# Fitting a minibinder to flagellar assembly factor FliW

The site on FliW, a flagellar assembly factor from Bacillaceae, poses a problem of mixed chemistry. Aliphatic and aromatic side chains from its strands, helices and loops form a hydrophobic surface, bordered by acidic residues and exposed backbone. A binder has to cover the oily part while accommodating these polar edges. All structures and outcomes here came from computational prediction, and real binding may differ.

Target sequence: MQIETKLFGQVEINEDDVFHFSSGLPGFEQEQQFILLPIDEAGIYQSMQSVQNANVALIVTNPYVFFKDYEFTIDASTLNSLEIETKQQVTVFTVLTLQDPFASTTANLQAPIIVNHTNNKGKQMILTDTLYTTKHPIMPNGKDVHADAHSQS

Starting binder, 63 residues: MKYRELLKDLMPYILLYLFSKMRDKKIKNPDSKKSIKNVDEIFDDLSEEEQIEIVKEILKEMQ

Folding the sequences together gives this model.
Amino acid sequence: MQIETKLFGQVEINEDDVFHFSSGLPGFEQEQQFILLPIDEAGIYQSMQSVQNANVALIVTNPYVFFKDYEFTIDASTLNSLEIETKQQVTVFTVLTLQDPFASTTANLQAPIIVNHTNNKGKQMILTDTLYTTKHPIMPNGKDVHADAHSQS
Amino acid sequence: MKYRELLKDLMPYILLYLFSKMRDKKIKNPDSKKSIKNVDEIFDDLSEEEQIEIVKEILKEMQ
Repeated sequence: MQIETKLFGQVEINEDDVFHFSSGLPGFEQEQQFILLPIDEAGIYQSMQSVQNANVALIVTNPYVFFKDYEFTIDASTLNSLEIETKQQVTVFTVLTLQDPFASTTANLQAPIIVNHTNNKGKQMILTDTLYTTKHPIMPNGKDVHADAHSQS
Repeated sequence: MKYRELLKDLMPYILLYLFSKMRDKKIKNPDSKKSIKNVDEIFDDLSEEEQIEIVKEILKEMQ
């Protein structure tokens, strides 16, 4: 099938590759069908593109590329709704917000997107009781590496 | 080889930076028919001088 995208123009996709978000995404509750379009060869970055609306796309990444210690528990509601039985079925994405200056670019670590890649069901899960934020810088700098040096008091 | 190993650590940031620039060009020129291509190919097609300039810009952003 063919879809329209703002960034990639008209793209041919296989219906079997469409991801289904039965509750949509927060802020885009009407968008229930998405396709992942690679930005780079390794698939570090992808455009999570609405199948129905060319103007709706999220830039997502594998958070473990930037945040080696990123860790959370998938709640029972999400396990049940996505029909997750094993860890091997799970893929995790986080939404990037590209900024100017580029160093201000952030990842939403508080709301990971959980996908069961065996059935293409997905959900954006909101983490509670966490120090992860919606605007977590991805670019390393001297302050981020040595943040403790600034907070010693 | 050592140059390529150093680039390997920076490559995720380089690729996203390039994508950000390409996306900005597309937004400014919405009538352009040119789709955003694979950012790896774009980086590999750059001259060594251009690649070094991007690395310098990334390192500057990291300060």

The binder had three helices, with the first lying across the site. Each variant was made from the working design, the best one up to that point, and compared with it. Edited residues always belong to the binder, and FliW residues are marked as the target's.

## 1. Leu15 to Arg and Phe19 to Val

Changing Leu15 to Arg and Phe19 to Val, both in the first helix, gave a large predicted loss. Leu15 had rested against target Asp40, and Phe19 had reached target Leu7, Ile39, Ile59 and Leu98. The variant could not be placed reliably. Arginine might in principle pair with the aspartate, but valine probably left much of the hydrophobic pocket empty.

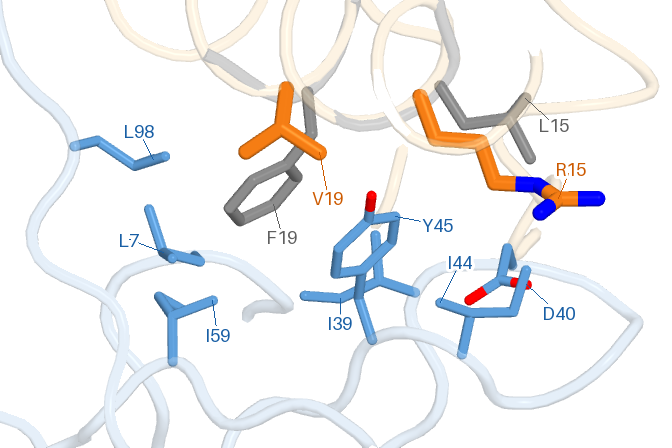
Leu15 to Arg and Phe19 to Val, overlaid on the earlier pose near target Asp40, Ile59 and Leu98, with old side chains gray, new ones orange and target residues blue. Here and below, any dashes link polar atoms that lie close in one sampled model; the text follows the consensus of the predictions, so the two can differ.

## 2. Tyr13 to Asp and Tyr17 to Phe

With Tyr13 to Asp and Tyr17 to Phe, the modelled interface deteriorated sharply. In the first helix, Tyr13 had lain against target Phe66, Met139 and Pro140, and Tyr17 against target Phe102. No dependable pose emerged. Aspartate is the likelier cause, since it put a short, charged group where a ring had covered nonpolar surface.

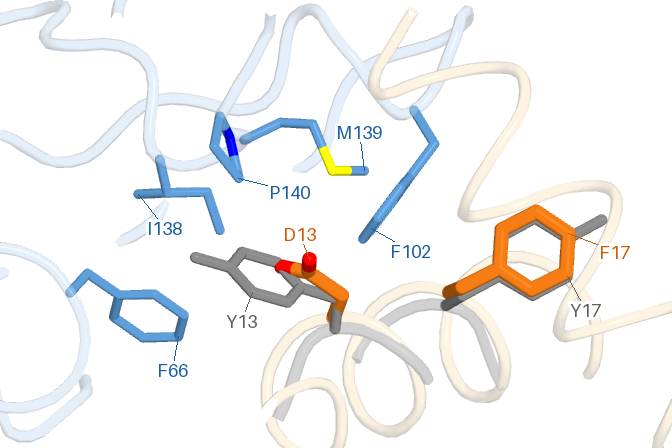
Tyr13 to Asp and Tyr17 to Phe, overlaid on the earlier pose beside target Phe66, Phe102 and Met139.

## 3. Tyr17 to Leu and Ser35 to Val

Tyr17 to Leu with Ser35 to Val was predicted to be very harmful. The variant's position on FliW was uncertain. Leucine removed the ring that had met target Phe102, while valine put a branched side chain into the binder's loop, where serine had touched target Phe8. Either could have been responsible.

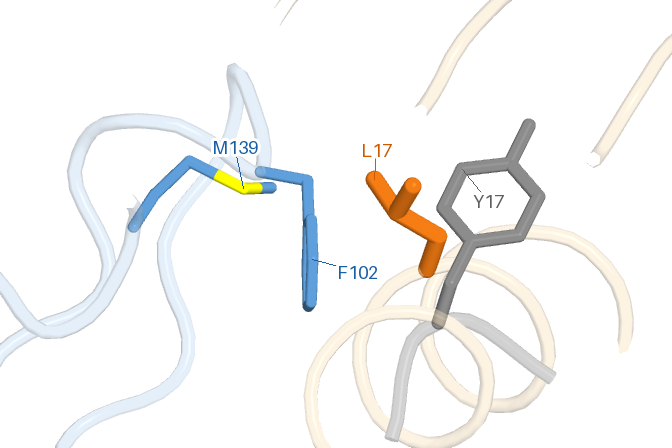
Tyr17 to Leu, overlaid on the earlier pose near target Phe102 and Met139.

## 4. Ile36 to Leu and Asn38 to Phe

The loop edits Ile36 to Leu and Asn38 to Phe were predicted to be harmless but brought no gain, and were not kept. Leu36 still touched target Phe8 but lost isoleucine's packing and backbone hydrogen bond with target Leu7. Phe38 lay against target Pro38, Asp40 and Glu41, where asparagine had only grazed the surface. Binder Pro12 also left target Ile44. The new packing may have offset these losses.

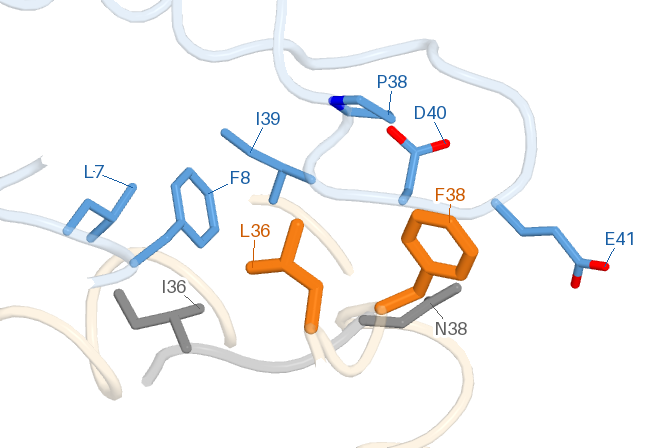
Ile36 to Leu and Asn38 to Phe beside target Leu7, Phe8, Pro38 and Asp40.

## 5. Leu15 to Val and Met62 to Trp

A large predicted loss followed Leu15 to Val and Met62 to Trp. Val15 stayed on target Asp40 and added target Tyr45. Trp62, in the third helix, met target Met139 and Pro140 as methionine had, but neighbouring binder Glu61 lost its hydrogen bond to the backbone of target Ala103. These contacts hardly explain so large a drop. Valine's poor helix propensity or tryptophan's bulk may have contributed.

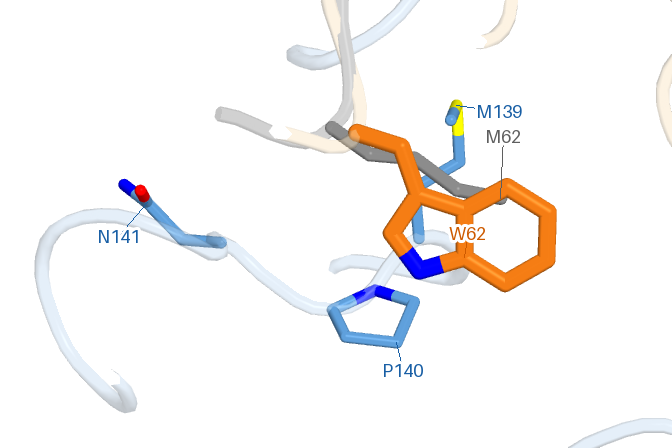
Met62 to Trp against target Met139, Pro140 and Asn141.

## 6. Ile54 to Val and Glu61 to Gln

Ile54 to Val and Glu61 to Gln, both in the third helix, produced a predicted gain. Position 54 had no lasting target contact before or after. Glutamate had packed against target Ala103 and hydrogen-bonded to its backbone, and glutamine extended both interactions to target Phe102. A neutral amide can donate as well as accept hydrogen bonds, which plausibly suits exposed backbone, though its effect was not isolated. Both edits entered the working design.

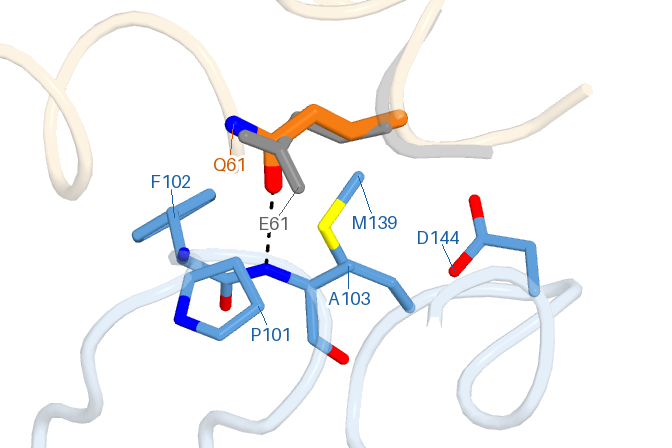
Glu61 to Gln beside target Phe102 and Ala103.

## 7. Lys2 to Ser and Val39 to Pro

The modelled interface improved with Lys2 to Ser and Val39 to Pro. Neither residue at position 2 held onto FliW. In the second helix, Pro39 kept valine's packing on target Ile39 and Asp40 but lost the backbone hydrogen bond to that isoleucine. Binder Asp40 stopped pressing against target Asp40. Proline may have stiffened the start of the helix or eased this acidic encounter. Both edits were carried forward.

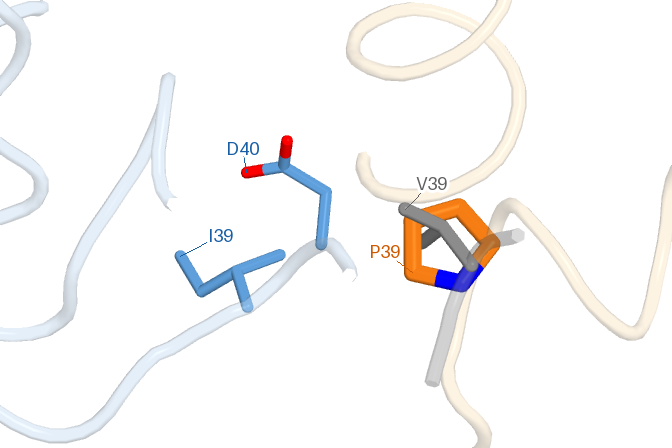
Val39 to Pro against target Ile39 and Asp40.

## 8. Pro12 to Phe and Ser35 to Ile

Pro12 to Phe together with Ser35 to Ile was predicted to be strongly harmful. Pro12, in the first helix, had nestled among target Ile44, Val65 and Phe66, with its backbone hydrogen-bonded to target Tyr45. The variant had no trustworthy pose. Phenylalanine may have been too large there, although isoleucine also repeated the branching tried beside target Phe8 in variant 3.

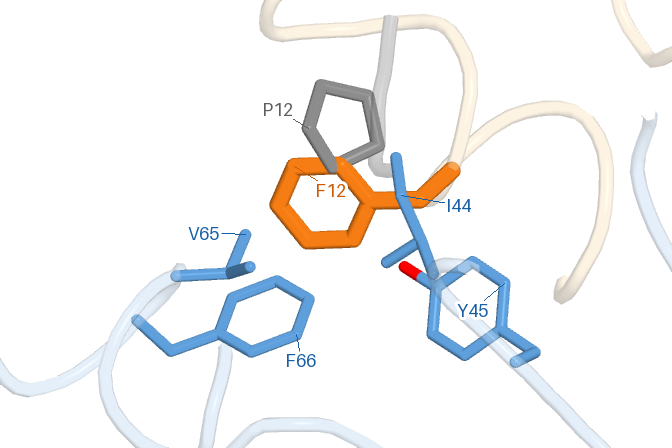
Pro12 to Phe, overlaid on the earlier pose among target Ile44, Tyr45, Val65 and Phe66.

## 9. Leu16 to Trp and Arg23 to Lys

Replacing Leu16 with Trp and Arg23 with Lys brought a large predicted loss. Leu16 had sat at the centre of the first helix's contact face, among target Tyr45, Leu96, Leu98 and Phe102. Arg23 had touched target Leu7 and Leu98. No convincing complex was obtained, and crowding by tryptophan seems a likelier reason than the milder exchange of basic residues.

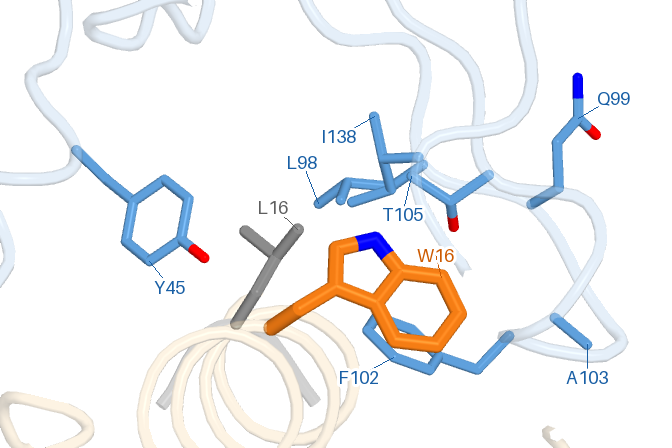
Leu16 to Trp, overlaid on the earlier pose near target Tyr45, Leu98 and Phe102.

## 10. Phe19 to Leu and Lys26 to Trp

The modelled interface deteriorated markedly with Phe19 to Leu and Lys26 to Trp, both in the first helix. Leu19 kept target Ile39, Ile59 and Leu98 but exchanged target Leu7 for Tyr45. Trp26 packed on target Leu7, which lysine had only brushed in the working design.

Elsewhere, binder Leu16 moved off target Leu96 and Leu98 toward Thr105, binder Leu15 gained target Tyr45, and binder Ser35 left target Phe8. This suggests that the helix shifted, perhaps because the smaller residue at 19 seated it differently.

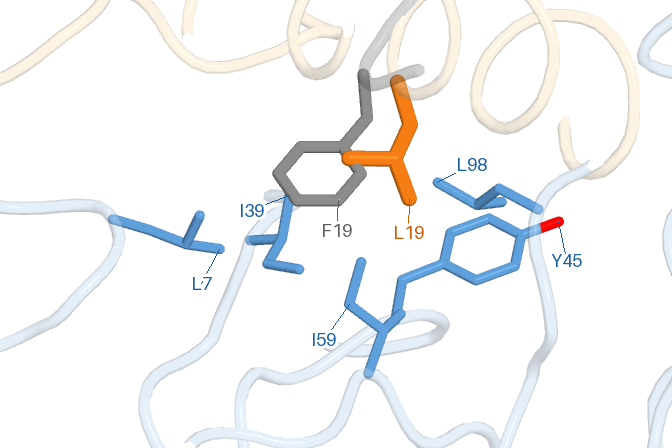
Phe19 to Leu among target Leu7, Ile39, Tyr45, Ile59 and Leu98.

## 11. Pro39 to Ile and Asp40 to Glu

Editing Pro39 to Ile and Asp40 to Glu in the second helix resulted in a large predicted loss. Isoleucine retained target Ile39 but lost target Asp40. Glutamate kept the hydrogen bond to the backbone of target Glu41 and now pressed against target Asp40 as well, still among like charges. Binder Leu15 left target Asp40, and binder Ile36 lost its backbone bond to target Leu7. Charge repulsion and the loss of proline's rigidity are both plausible causes.

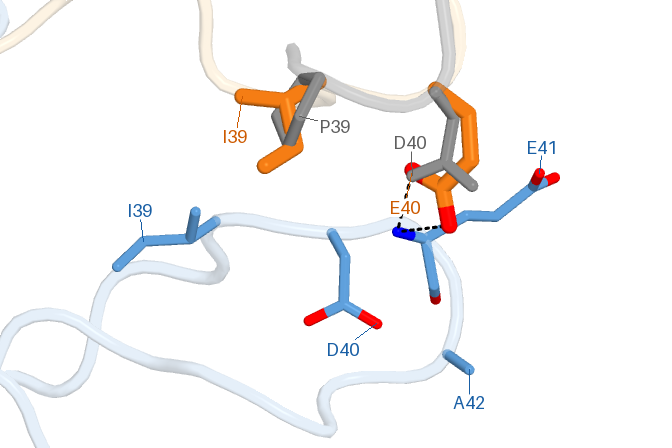
Pro39 to Ile and Asp40 to Glu facing target Ile39, Asp40 and Glu41.

## 12. Tyr13 to Ser and Leu15 to Tyr

Tyr13 to Ser and Leu15 to Tyr were together predicted to be very harmful. Besides its hydrophobic packing, Tyr13 in the working design hydrogen-bonded to the backbone of target Ile138. Serine was probably too short for either role, and Tyr15 brought extra bulk to the position beside target Asp40. The variant's placement was too uncertain to assign new contacts.

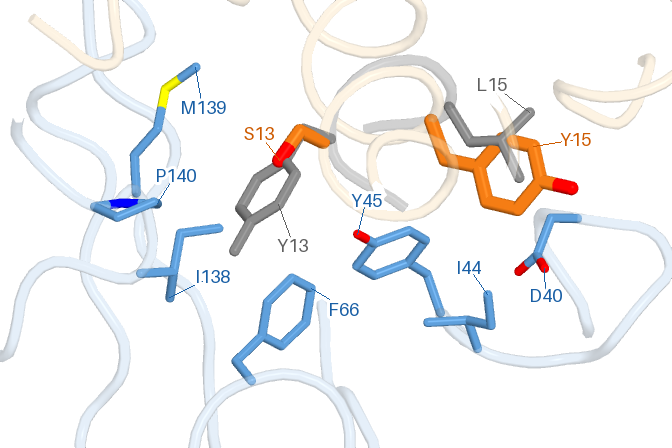
Tyr13 to Ser and Leu15 to Tyr, overlaid on the earlier pose near target Asp40, Phe66 and Ile138.

## 13. Tyr13 to Met and Tyr17 to Phe

Combining Tyr13 to Met with Tyr17 to Phe gave a large predicted loss. Phe17 stayed on target Phe102. Met13 touched target Phe102 and Met139 but gave up target Phe66, Pro140 and the bond to Ile138. Binder Pro12 slid from target Val65 and Phe66 toward Asp40 and Tyr45, losing its backbone hydrogen bond. Hydrophobicity alone therefore seemed insufficient at 13, where tyrosine's shape and hydroxyl may hold the helix in place.

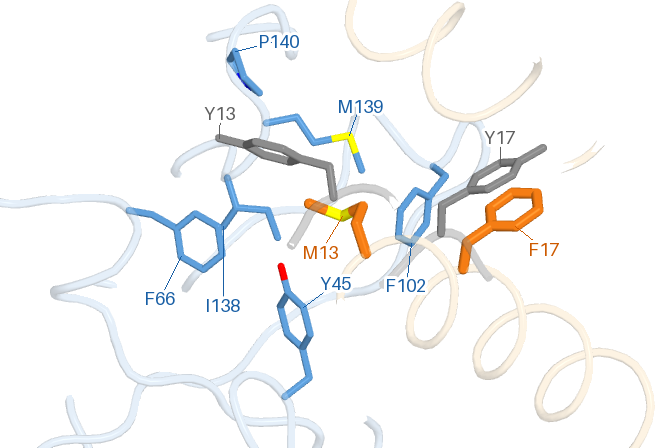
Tyr13 to Met and Tyr17 to Phe near target Phe66, Phe102, Met139 and Pro140.

## 14. Arg23 to Tyr and Asp24 to Leu

Arg23 to Tyr and Asp24 to Leu, late in the first helix, were predicted to be helpful. Tyr23 kept arginine's contacts with target Leu7 and Leu98 and also reached Ile59. Leu24 packed on target Gln99 and Asp100, whereas aspartate had made no stable contact. The pair probably extended the nonpolar face while removing a negative charge near an acidic loop.

Binder Leu16 gained target Ile138, binder Ser20 gained target Phe102, and binder Ser35 bonded to the backbone of target Phe8. Binder Phe19 and Ile36 lost target Leu7 and Phe8, respectively. Both edits joined the working design.

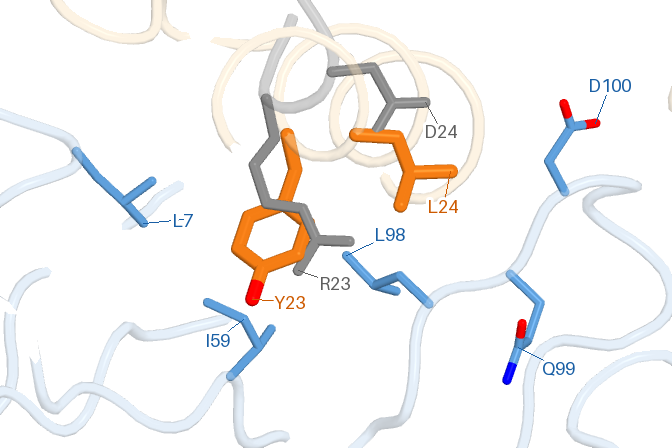
Arg23 to Tyr and Asp24 to Leu beside target Leu7, Ile59, Leu98, Gln99 and Asp100.

## 15. Tyr17 to Phe and Asp40 to Ser

Tyr17 to Phe with Asp40 to Ser left the modelled interface about level, and neither was adopted. Phe17 still met target Phe102, suggesting that the hydroxyl was dispensable and that position 13 drove the losses in variants 2 and 13. Ser40 kept the bond to the backbone of target Glu41 and removed the like-charge encounter, but no longer packed on that residue. Binder Asn38 gained contact with target Asp40.

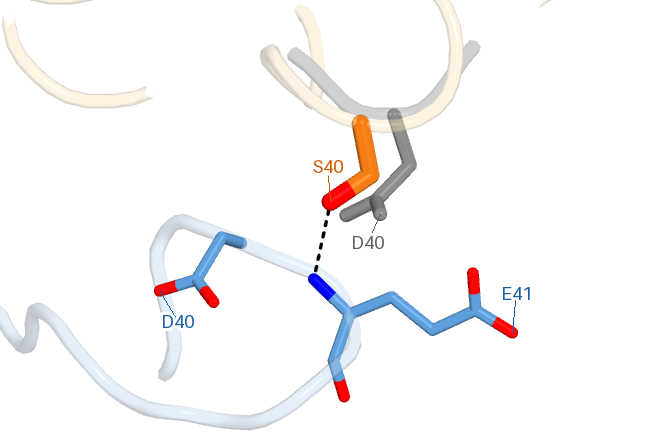
Asp40 to Ser facing target Asp40 and Glu41.

## 16. Ser35 to Pro and Asn38 to Ser

Ser35 to Pro and Asn38 to Ser were predicted to be neutral and were not retained. Pro35 packed on target Phe8 without serine's hydrogen bond, while binder Ile36 regained contact with that ring, perhaps compensating. Ser38 only skimmed target Ile39, and binder Asp40 again touched target Asp40.

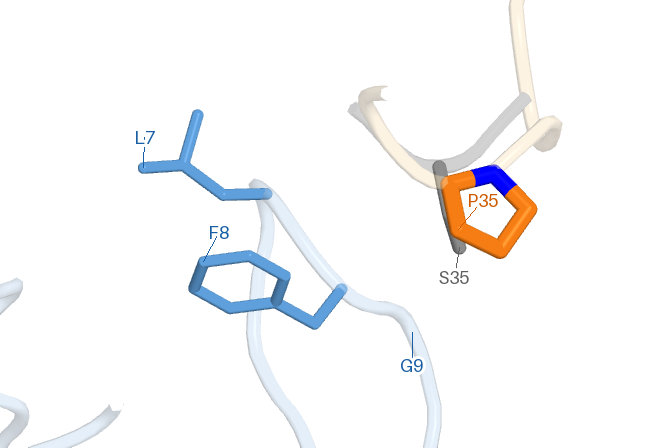
Ser35 to Pro beside target Leu7, Phe8 and Gly9.

## The resulting design

The best design was variant 14, carrying Lys2 to Ser, Arg23 to Tyr, Asp24 to Leu, Val39 to Pro, Ile54 to Val and Glu61 to Gln. It showed a large predicted gain over the start, and its interface was modelled with confidence.

Final binder: MSYRELLKDLMPYILLYLFSKMYLKKIKNPDSKKSIKNPDEIFDDLSEEEQIEVVKEILKQMQ

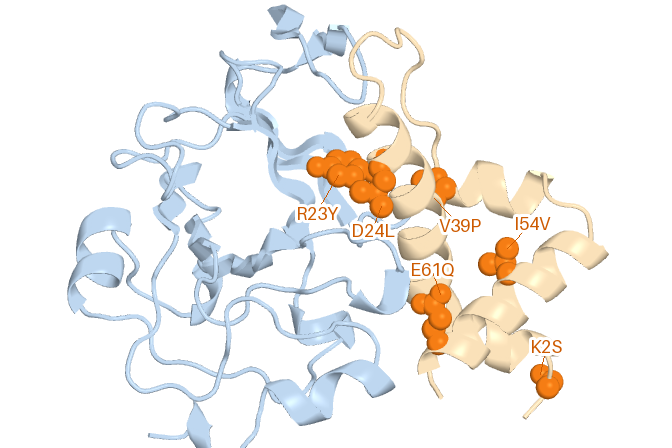
The final complex, with FliW pale blue, the binder pale orange and side chains that differ from the start as orange spheres.

## What FliW wants from a binder

The predictions favor a closely fitted hydrophobic face on the first helix, though paired edits leave each position's role an inference. That face has compact Pro12 by target Val65 and Phe66, Tyr13 on target Phe66, Met139 and Pro140, and Leu16 among target Tyr45, Leu96, Leu98 and Phe102. Phe19 fills the space by target Ile39 and Ile59, Leu15 borders target Asp40, and either Tyr or Phe at 17 covers target Phe102. Tyr23 and Leu24 together extend the face.

At the edges, the models favor neutral Gln61 beside the backbone of target Ala103, Met62 on target Met139 and Pro140, and Pro39 against target Ile39. They tolerate Ser or Pro at 35, Asp or Ser at 40, and varied side chains at 38.

Changes to avoid, each seen in variants with large predicted losses, are bulky rings at 12, 16, 26 or 62, nonaromatic residues at 13, 17 or 19, and the tested replacements for Leu15. The same caution applies to Val or Ile at 35, and to Ile39 paired with Glu40 opposite the target's acidic loop.